# Antibody substitutions against a DUF503 protein

The target is a DUF503 domain-containing protein from Filifactor, and the sequence used may be just one domain of it.

Target sequence: MKIGILEITLLLYEVNSLKEKRIILKSLIQKLKNRYNISISEISYNDVWKNAKIGIAAVSNSKSHLDSTLDHILDFIDTDGRMEMIDVKREVIL

Starting antibody Fv: VH: EVQLQQSGAELVKPGASVKLSCTASGFTITGYSIHWVKQRPEQGLEWIGRILTRVDFIKYDPKFQGKATITADTSSNSAYLQLSSLTSEDTAVYYCSRNAKGSPLAYWGQGTLVTVSA VL: DIQMTQSPSSLSASLGGKVTITCKASQDIDYYLAWYQHKPGKGPRLLIHYANTLQPGIPSRFSGSGSGRDYSFSISNLEPEDIATYYCLQYYEGITFGGGTKLEIK

Backbone model:
């Protein structure tokens, strides 16, 4: 069993409240859950309206599939473009 | 005003390498993905890859792995496309582009013509 | 990899008329489709993103529609400046352009 892990720190453009942040972040999380077989949640900055940190975990029997999935997640967040990625921590546990 | 200014046309020999530049004004490239796109004569557009410098995320289309190398220099606010082992199939116009919020590849440079000739 | 099939490859139409261009994806792309206009000597111009959202400053005679795998782009009240090649682009997973449609006006 192989485990892929992402911790992504996000900066949210032009949000003016925690409510606006949560709407945008919930939308992003839901789109990722619909597209990839992952566990995902906000893991830090819950009460900070311009920042979020999300944690992602995926399992597979293939390292190349995990690497591809993690790449596609980063790709999606970047091209979606509502949030800026300001830090990414990535690990594959074999 | 967001602008992407690309380097001038190149005439190069087969087997050589070339390095094209894309200089940003009106924004700092660190926080945005810079994409590269190829257009061969009388053919469509092909995505080459992108770089997001802030998080060291670089991705290529599989067709360009080994052919293209994308880099950036934050001090000059520029991104670069290096093409290696040039052949006649590399003769094309090369564009750089940036996303806007929610919009893919919204800002474009003017393109750089690369001609590979013996 | 997601493939995009754009039709037709070329079009000829009259001023004031209407044209429609289609793109079909090899899989569901969930509205992550954009349309570009490209004229020689310039970089492409983004017209529409997320299938049907016009970019600021783009005239409403340009429109997009569709869902799933099947998307359409239309230009009504054709003007001389609409002579160009038009491309779709999917951005659901990676980035893939359609083959392009060259528009001429008689």
């Amino acid at each position: 069993m192989k485990i892929g892990i992402l911790e992504i720190t996000l900066l949210l453009y032009e949000v003016n409240s925690l409510k606006e942040k949560r709407i945008i972040l919930k939308s992003l999380i839901q789109k990722l859950k619909n597209r990839y077989n992952i566990s995902i949640s906000e893991i830090s900055y819950n009460d900070v309206w311009k920042n979020a940190k999300i944690g992602i975990a995926a399992v597979s029997n293939s390292k190349s599939h995990l690497d591809s999935t993690l790449d596609h997640i980063l790709d999606f967040i970047d091209t979606d473009g509502r949030m800026e990625m300001i830090d990414v921590k990535r690990e594959v546990i074999l | 005003e967001v602008q992407l200014q690309q380097s001038g046309a190149e005439l190069v020999k087969p087997g050589a390498s070339v390095k094209l530049s894309c200089t940003a004004s009106g924004f700092t490239i660190t926080g945005y993905s810079i994409h590269w796109v190829k257009q061969r004569p009388e053919q469509g557009l092909e995505w080459i890859g992108r770089i997001l410098t802030r998080v060291d995320f670089i991705k290529y289309d599989p067709k360009f792995q080994g052919k293209a190398t994308i880099t950036a220099d934050t001090s000059s606010n520029s991104a670069y496309l290096q093409l290696s082992s040039l052949t006649s199939e590399d003769t094309a116009v090369y564009y750089c582009s940036r996303n806007a919020k929610g919009s893919p590849l919204a800002y474009w440079g003017q393109g750089t013509l690369v001609t590979v000739s013996a | 990899d997601i493939q995009m099939t754009q039709s037709p490859s070329s079009l000829s139409a009259s001023l004031g008329g209407k044209v429609t261009i289609t793109c079909k994806a090899s899989q569901d792309i969930d509205y992550y489709l954009a349309w570009y206009q490209h004229k020689p000597g310039k970089g492409p111009r983004l017209l529409i993103h997320y299938a049907n959202t016009l970019q600021p400053g783009i005239p409403s005679r340009f429109s997009g529609s569709g869902s799933g795998r099947d998307y359409s782009f239309s230009i009504s009240n054709l003007e001389p400046e609409d002579i160009a090649t038009y491309y779709c682009l999917q951005y659901y997973e990676g980035i893939t352009f359609g083959g392009g449609t060259k528009l001429e006006i008689k």

The target's site includes helical stretches around Lys31 to Arg35 and Asp71 to Asp80, a strand from Glu84 to Val88, and loop residues Glu14, Gly81 and Arg82.

All structures and binding effects here are computed, not measured. Each candidate is built from and compared with the template, the best design so far. Antibody residues are marked heavy or light and numbered sequentially along each chain; unmarked residues belong to the target.

## Heavy p.Leu52Thr and heavy p.Arg54Ser

What happens when two CDR-H2 residues become small and polar?

Result: Predicted affinity falls sharply, with no reliable binding geometry. In the template, heavy Leu52 only grazes Asp78 and Met85, while heavy Arg54 forms a salt bridge with Glu84 and rests on Ile86. Serine lacks that reach and charge, although threonine may also contribute to the fall.

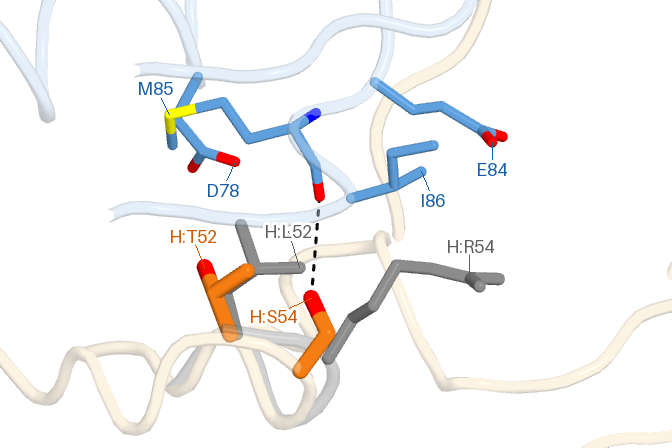
Heavy p.Arg54Ser and p.Leu52Thr near Asp78, Glu84 and Ile86, with old side chains gray, new ones orange and target residues blue. The close-ups each come from a single predicted structure, whose polar contacts are dashed; the description keeps to bonds found in a majority of the models.

## Heavy p.Lys59Arg and heavy p.Gly102Phe

What follows from exchanging basic residues in CDR-H2 and adding a ring to CDR-H3?

Result: Predicted affinity rises, and this candidate becomes the template. Heavy Arg59 keeps lysine's salt bridge to Asp75, while its broader tip hydrogen-bonds to His72 and the residue also meets Asp71. Heavy Gly102 merely brushed Asp80 and Gly81; phenylalanine lies against Arg82, as aromatic rings often do, and makes a backbone-to-backbone hydrogen bond with Gly81. Either substitution could supply the gain.

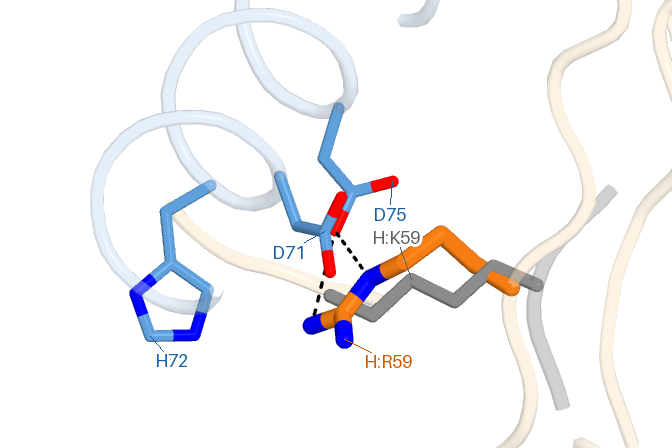
Heavy p.Lys59Arg with Asp71, His72 and Asp75.

## Heavy p.Arg54Lys and light p.Tyr50Met

How do lysine in CDR-H2 and methionine in CDR-L2 compare?

Result: Predicted affinity is essentially unchanged, and the template stays. Heavy Lys54 preserves the Glu84 salt bridge but gives up packing on Ile86. Light Tyr50 had little contact with Lys31, and methionine has no consistent partner. Retaining the positive charge may be enough at heavy 54.

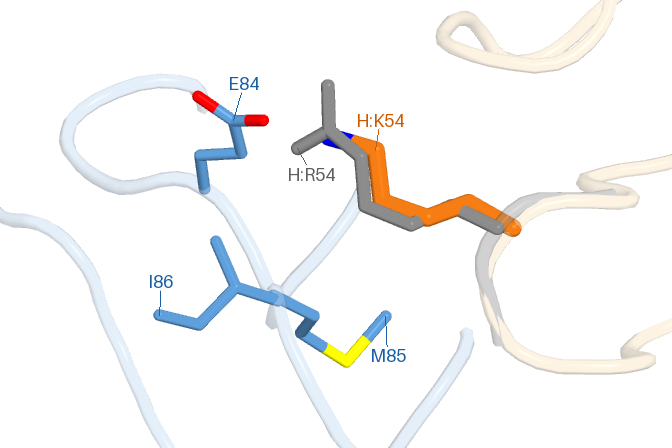
Heavy p.Arg54Lys beside Glu84, Met85 and Ile86.

## Light p.Asp30Glu and light p.Gly94Tyr

What comes of a longer acid in CDR-L1 and a tyrosine in CDR-L3?

Result: Predicted affinity falls. Light Asp30 forms a salt bridge with Lys31, whereas glutamate only skims Lys31 and Arg35, so the same charge does not ensure the same pairing. Light Tyr94 packs on His72, where glycine hardly reached Asp75. The lost bridge or reduced loop freedom may outweigh that addition.

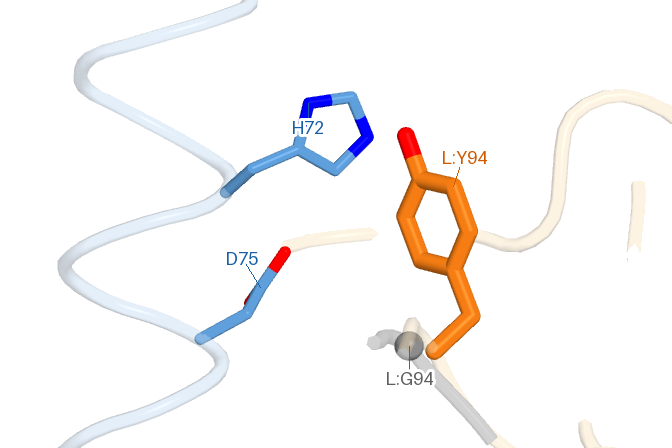
Light p.Gly94Tyr with His72 and Asp75.

## Heavy p.Arg50Tyr and heavy p.Phe57Gly

How does CDR-H2 respond to gaining one ring and losing another?

Result: Predicted affinity drops steeply, and the modelled placement is uncertain. Heavy Arg50 bridges both Asp75 and Asp78, and heavy Phe57 covers Asp71, Leu74 and Asp75. Tyrosine has no positive charge and glycine no side chain, so two holds on one helix are probably lost together.

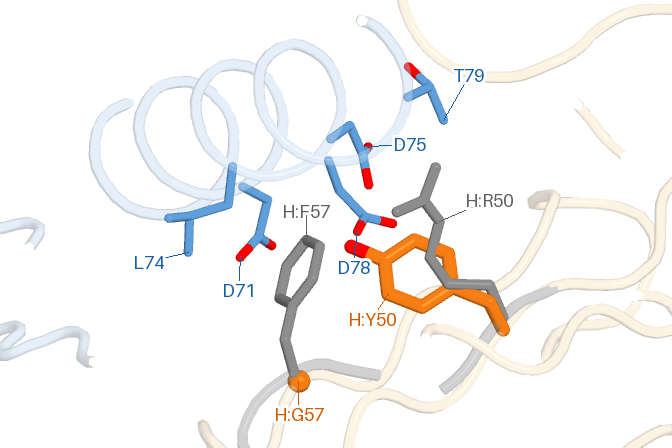
Heavy p.Arg50Tyr and p.Phe57Gly, overlaid on the template's pose, near Leu74, Asp75 and Asp78.

## Heavy p.Phe57Met and light p.Tyr32Phe

What if a CDR-H2 ring becomes a flexible chain and CDR-L1 loses a hydroxyl?

Result: There is a large fall in predicted affinity, without a dependable pose. Methionine is hydrophobic but lacks the flat face that heavy Phe57 presents to the helix. Light Tyr32 packs against Lys31, Phe76 and Asp80 and hydrogen-bonds to Asp80, which a phenylalanine side chain cannot do. Both losses are plausible causes.

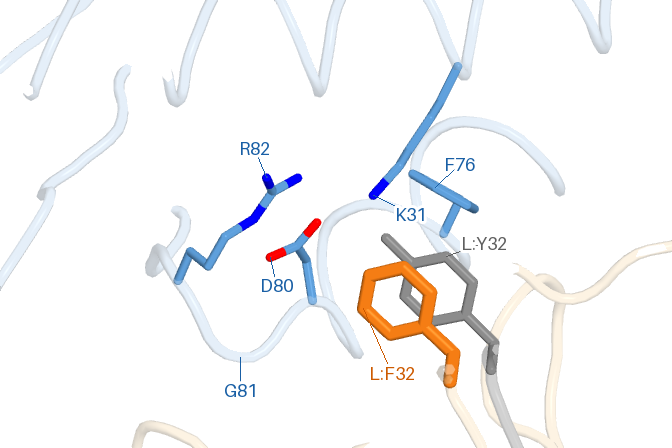
Light p.Tyr32Phe with Lys31, Phe76 and Asp80.

## Heavy p.Arg54Tyr and light p.Gly94His

What do new rings in CDR-H2 and CDR-L3 do?

Result: Predicted affinity falls a long way, and no trustworthy complex emerges. Tyrosine at heavy 54, like serine, cannot form the Glu84 salt bridge that lysine preserved. Histidine also adds bulk at light 94, where glycine had only marginal contact with Asp75.

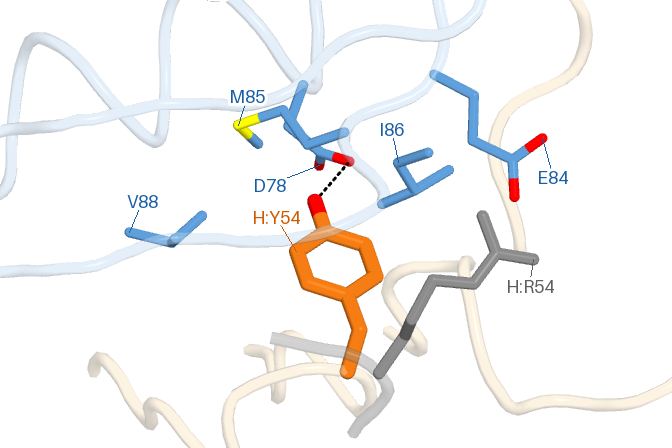
Heavy p.Arg54Tyr near Glu84, Met85 and Ile86.

## Heavy p.Arg50Lys and heavy p.Lys101Phe

What happens when CDR-H2 gains a lysine and CDR-H3 trades one for a ring?

Result: Predicted affinity rises, making this the new template. Heavy Lys50 retains both salt bridges, to Asp75 and Asp78, with less packing than arginine. Heavy Lys101 lay against Tyr13; phenylalanine instead meets Glu14 and Arg82.

Elsewhere, heavy Phe102 gains packing on Asp80 and light Tyr50 a hydrogen bond to Lys31, while heavy Val55 loses packing on Ile86 and heavy Arg59 on Asp71 and Asp75. Better coverage of the target's loops may explain the rise, but neither substitution is tested alone.

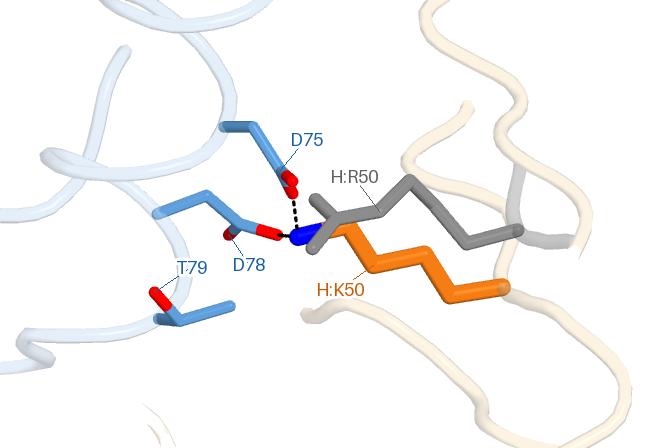
Heavy p.Arg50Lys with Asp75, Asp78 and Thr79.

## Heavy p.Ser33His and heavy p.Phe57Ile

How do a larger CDR-H1 residue and a branched CDR-H2 residue fare?

Result: Predicted affinity falls heavily, leaving the pose unresolved. Heavy Ser33 hydrogen-bonds to Asp78, and histidine may be too large for that role. Isoleucine keeps heavy 57 hydrophobic but may not cover the helix as the ring does.

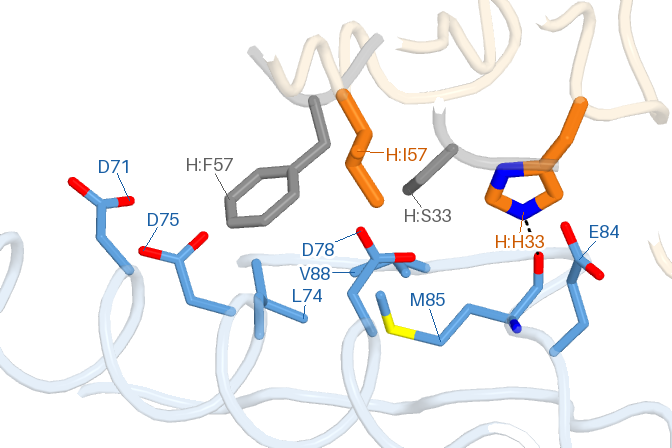
Heavy p.Phe57Ile and p.Ser33His near Leu74, Asp75 and Asp78.

## Heavy p.Lys50Asn and heavy p.Phe101Glu

What is the effect of a neutral amide in CDR-H2 and an acid in CDR-H3?

Result: A steep fall in predicted affinity comes with no convincing pose. Asparagine cannot replace the salt bridges from heavy Lys50 to Asp75 and Asp78. Glutamate removes the ring that lay on Glu14 and Arg82, and might be repelled by Glu14.

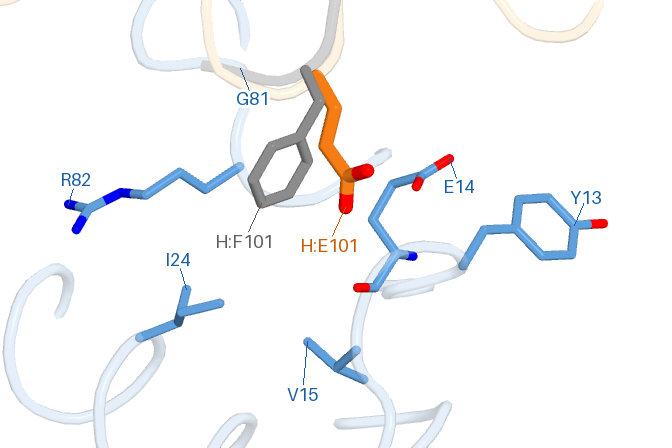
Heavy p.Phe101Glu, overlaid on the template's pose, near Glu14 and Arg82.

## Heavy p.Ser33Pro and light p.Tyr32Phe

What follows when CDR-H1 and CDR-L1 each give up a hydroxyl?

Result: Predicted affinity falls sharply, and the antibody is modelled in a different orientation. Heavy Pro33 sits on Glu84 and Ile86, while light Phe32 meets Glu14, Gly81 and Arg82. The original hydrogen bonds to Asp78 and Asp80 are gone, suggesting that they help position the antibody.

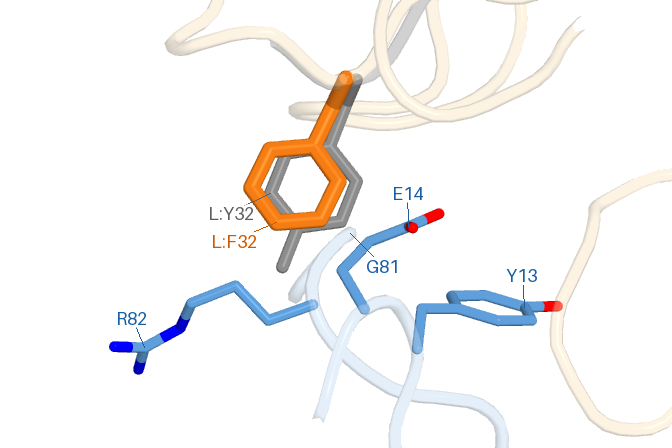
Light p.Tyr32Phe near Glu14, Gly81 and Arg82, with the template overlaid on the new pose.

## Heavy p.Asn99Asp and heavy p.Phe102Leu

How does CDR-H3 fare with an added acid and leucine in place of a ring?

Result: Predicted affinity falls. Heavy Asn99 lightly touched Asp78 and Thr79; aspartate puts a negative charge near Asp78, probably causing repulsion. Heavy Leu102 still meets Arg82 but loses the Asp80 packing and Gly81 backbone bond. Heavy Arg59 regains packing on Asp71, while light Tyr32 loses it on Lys31 and Asp80.

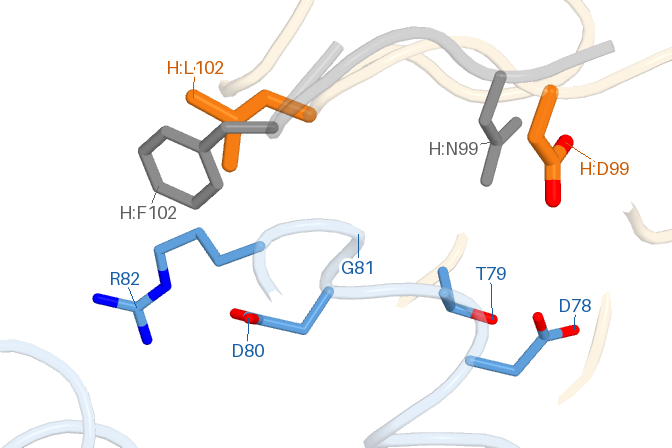
Heavy p.Phe102Leu and p.Asn99Asp with Asp78, Asp80, Gly81 and Arg82.

## Heavy p.Lys50Asn and heavy p.Phe102Glu

What if asparagine in CDR-H2 accompanies glutamate at this other CDR-H3 position?

Result: Predicted affinity is far lower. Heavy Asn50 scarcely reaches Asp75 and Asp78. Heavy Glu102 packs on Arg82 without forming a salt bridge and, like leucine, loses the Asp80 and Gly81 contacts. The bridges from heavy Arg59 to Asp71 and light Glu93 to Arg35 also disappear, suggesting a wider loosening.

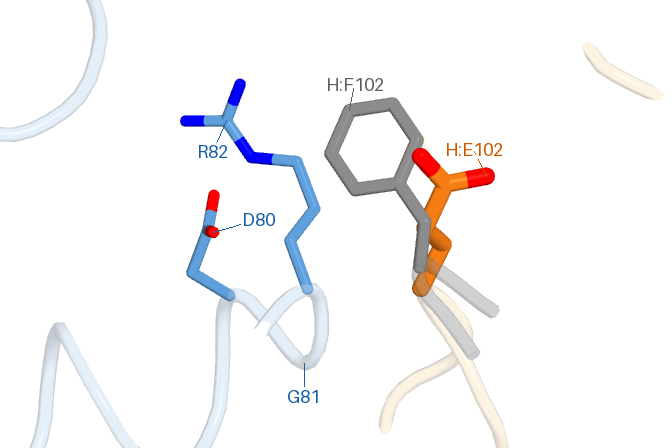
Heavy p.Phe102Glu with Asp80, Gly81 and Arg82.

## Light p.Tyr50Arg and light p.Tyr92Phe

What comes of replacing tyrosines in CDR-L2 and CDR-L3?

Result: Predicted affinity falls greatly, and the arrangement is uncertain. Light Tyr50 hydrogen-bonds to Lys31, which arginine could repel. Light Tyr92 packs on Arg35 and hydrogen-bonds to it through both backbone and side chain; phenylalanine lacks the hydroxyl. Either substitution may disturb this basic patch.

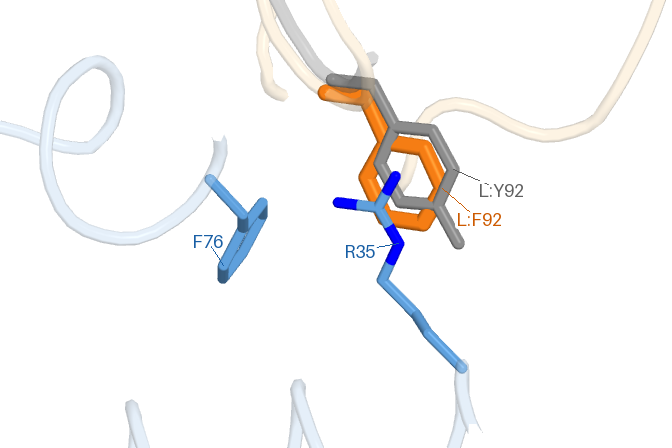
Light p.Tyr92Phe, overlaid on the template's pose, with Arg35 and Phe76.

## Heavy p.Phe57His and light p.Glu93Trp

How do a polar ring in CDR-H2 and a bulky ring in CDR-L3 compare?

Result: Predicted affinity drops markedly. Heavy His57 keeps packing on Asp71 and Leu74 and hydrogen-bonds to Asp75. Light Trp93 exchanges the Arg35 salt bridge for packing on Tyr36 and His72 and a hydrogen bond to His72. Heavy Arg59 gains contacts, but light Tyr32 and Tyr50 release Lys31. A weaker hold on the basic patch may matter, though the contacts do not clearly explain so large a fall.

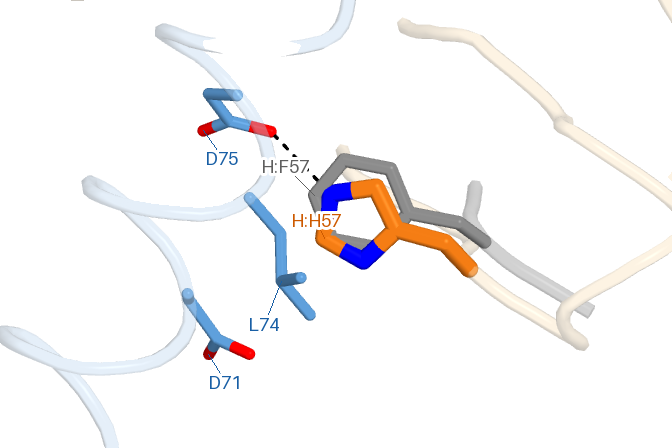
Heavy p.Phe57His with Asp71, Leu74 and Asp75.

## Heavy p.Lys50Leu and light p.Tyr32Phe

What happens when CDR-H2 and CDR-L1 both become more hydrophobic?

Result: Predicted affinity falls steeply, with no credible placement. Leucine offers no counter-charge to Asp75 and Asp78, and phenylalanine no hydroxyl to Asp80. Covering carboxylates without polar partners is generally costly and may be so here.

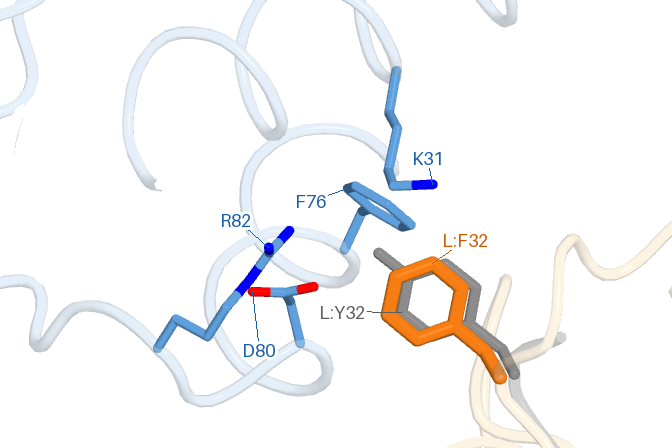
Light p.Tyr32Phe, overlaid on the template's pose, near Lys31, Phe76 and Asp80.

## Heavy p.Phe57Val and light p.Gly94Lys

What do valine in CDR-H2 and lysine in CDR-L3 bring?

Result: The fall in predicted affinity is large. Heavy Val57 leaves Asp71 and Leu74 and only brushes Asp75, apparently too short to replace the ring. Light Lys94 grazes Thr79 and finds no acidic partner. Heavy Leu52 and Arg59 gain packing, while heavy Val55 loses Asp87 and heavy Phe102 loses Asp80.

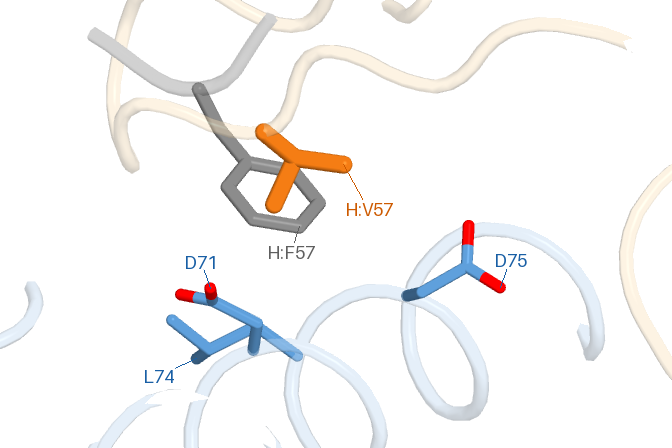
Heavy p.Phe57Val with Asp71, Leu74 and Asp75.

## Heavy p.Leu52Thr and light p.Tyr32Asn

How do smaller polar residues in CDR-H2 and CDR-L1 fare?

Result: Predicted affinity falls sharply. Heavy Thr52 packs on and hydrogen-bonds to Asp78, but heavy Ser33 loses its own bond there, so one partner simply replaces another. Light Asn32 keeps none of tyrosine's contacts with Lys31, Phe76 and Asp80, suggesting that polarity alone is insufficient.

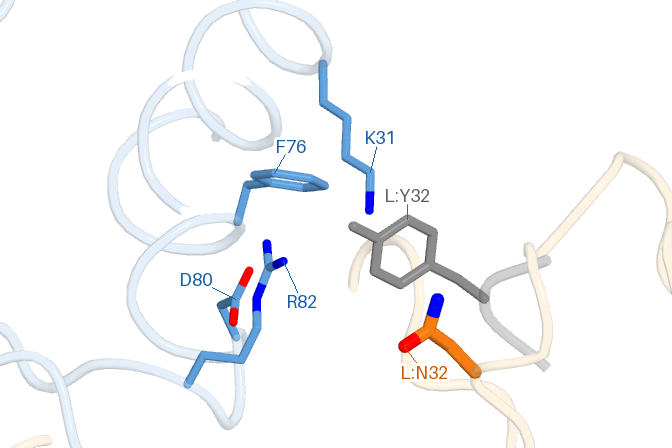
Light p.Tyr32Asn with Lys31, Phe76 and Asp80.

## What this target wants from a binder

The best design carries heavy p.Arg50Lys, p.Lys59Arg, p.Lys101Phe and p.Gly102Phe, with the light chain unchanged. Its predicted affinity is far above the starting antibody's, and its interface is modelled with confidence.

Final sequences: VH: EVQLQQSGAELVKPGASVKLSCTASGFTITGYSIHWVKQRPEQGLEWIGKILTRVDFIRYDPKFQGKATITADTSSNSAYLQLSSLTSEDTAVYYCSRNAFFSPLAYWGQGTLVTVSA VL: DIQMTQSPSSLSASLGGKVTITCKASQDIDYYLAWYQHKPGKGPRLLIHYANTLQPGIPSRFSGSGSGRDYSFSISNLEPEDIATYYCLQYYEGITFGGGTKLEIK

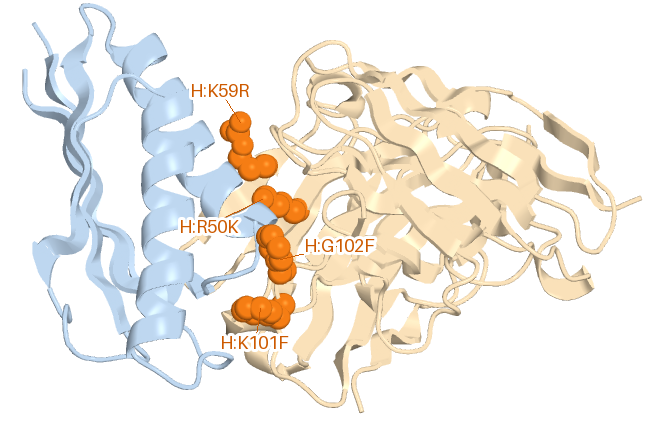
The final complex, with the target pale blue, the antibody pale orange and the substituted side chains as orange spheres.

Because substitutions came in pairs, preferences at single positions are inferences. Along the acidic helix, the predictions favor lysine or arginine at heavy 50 for Asp75 and Asp78, heavy Arg59 for Asp71, a small hydroxyl at heavy 33 for Asp78, and heavy Phe57 over Leu74. At the strand, they favor a long basic residue at heavy 54, with heavy Val55 against Met85, Asp87 and Val88. Around Arg82, they favor phenylalanines at heavy 101 and 102.

In the light chain, the predictions favor Tyr32, whose ring and hydroxyl span Lys31, Phe76 and Asp80. Light Asp30 and Tyr50 serve Lys31, and light Tyr92 and Glu93 serve Arg35.

They disfavor neutral residues at heavy 50 or 54, acids at heavy 99, 101 or 102, replacing heavy Phe57 or light Tyr32, and enlarging light Gly94. New contacts are not expected to help much when they cost established salt bridges or hydrogen bonds.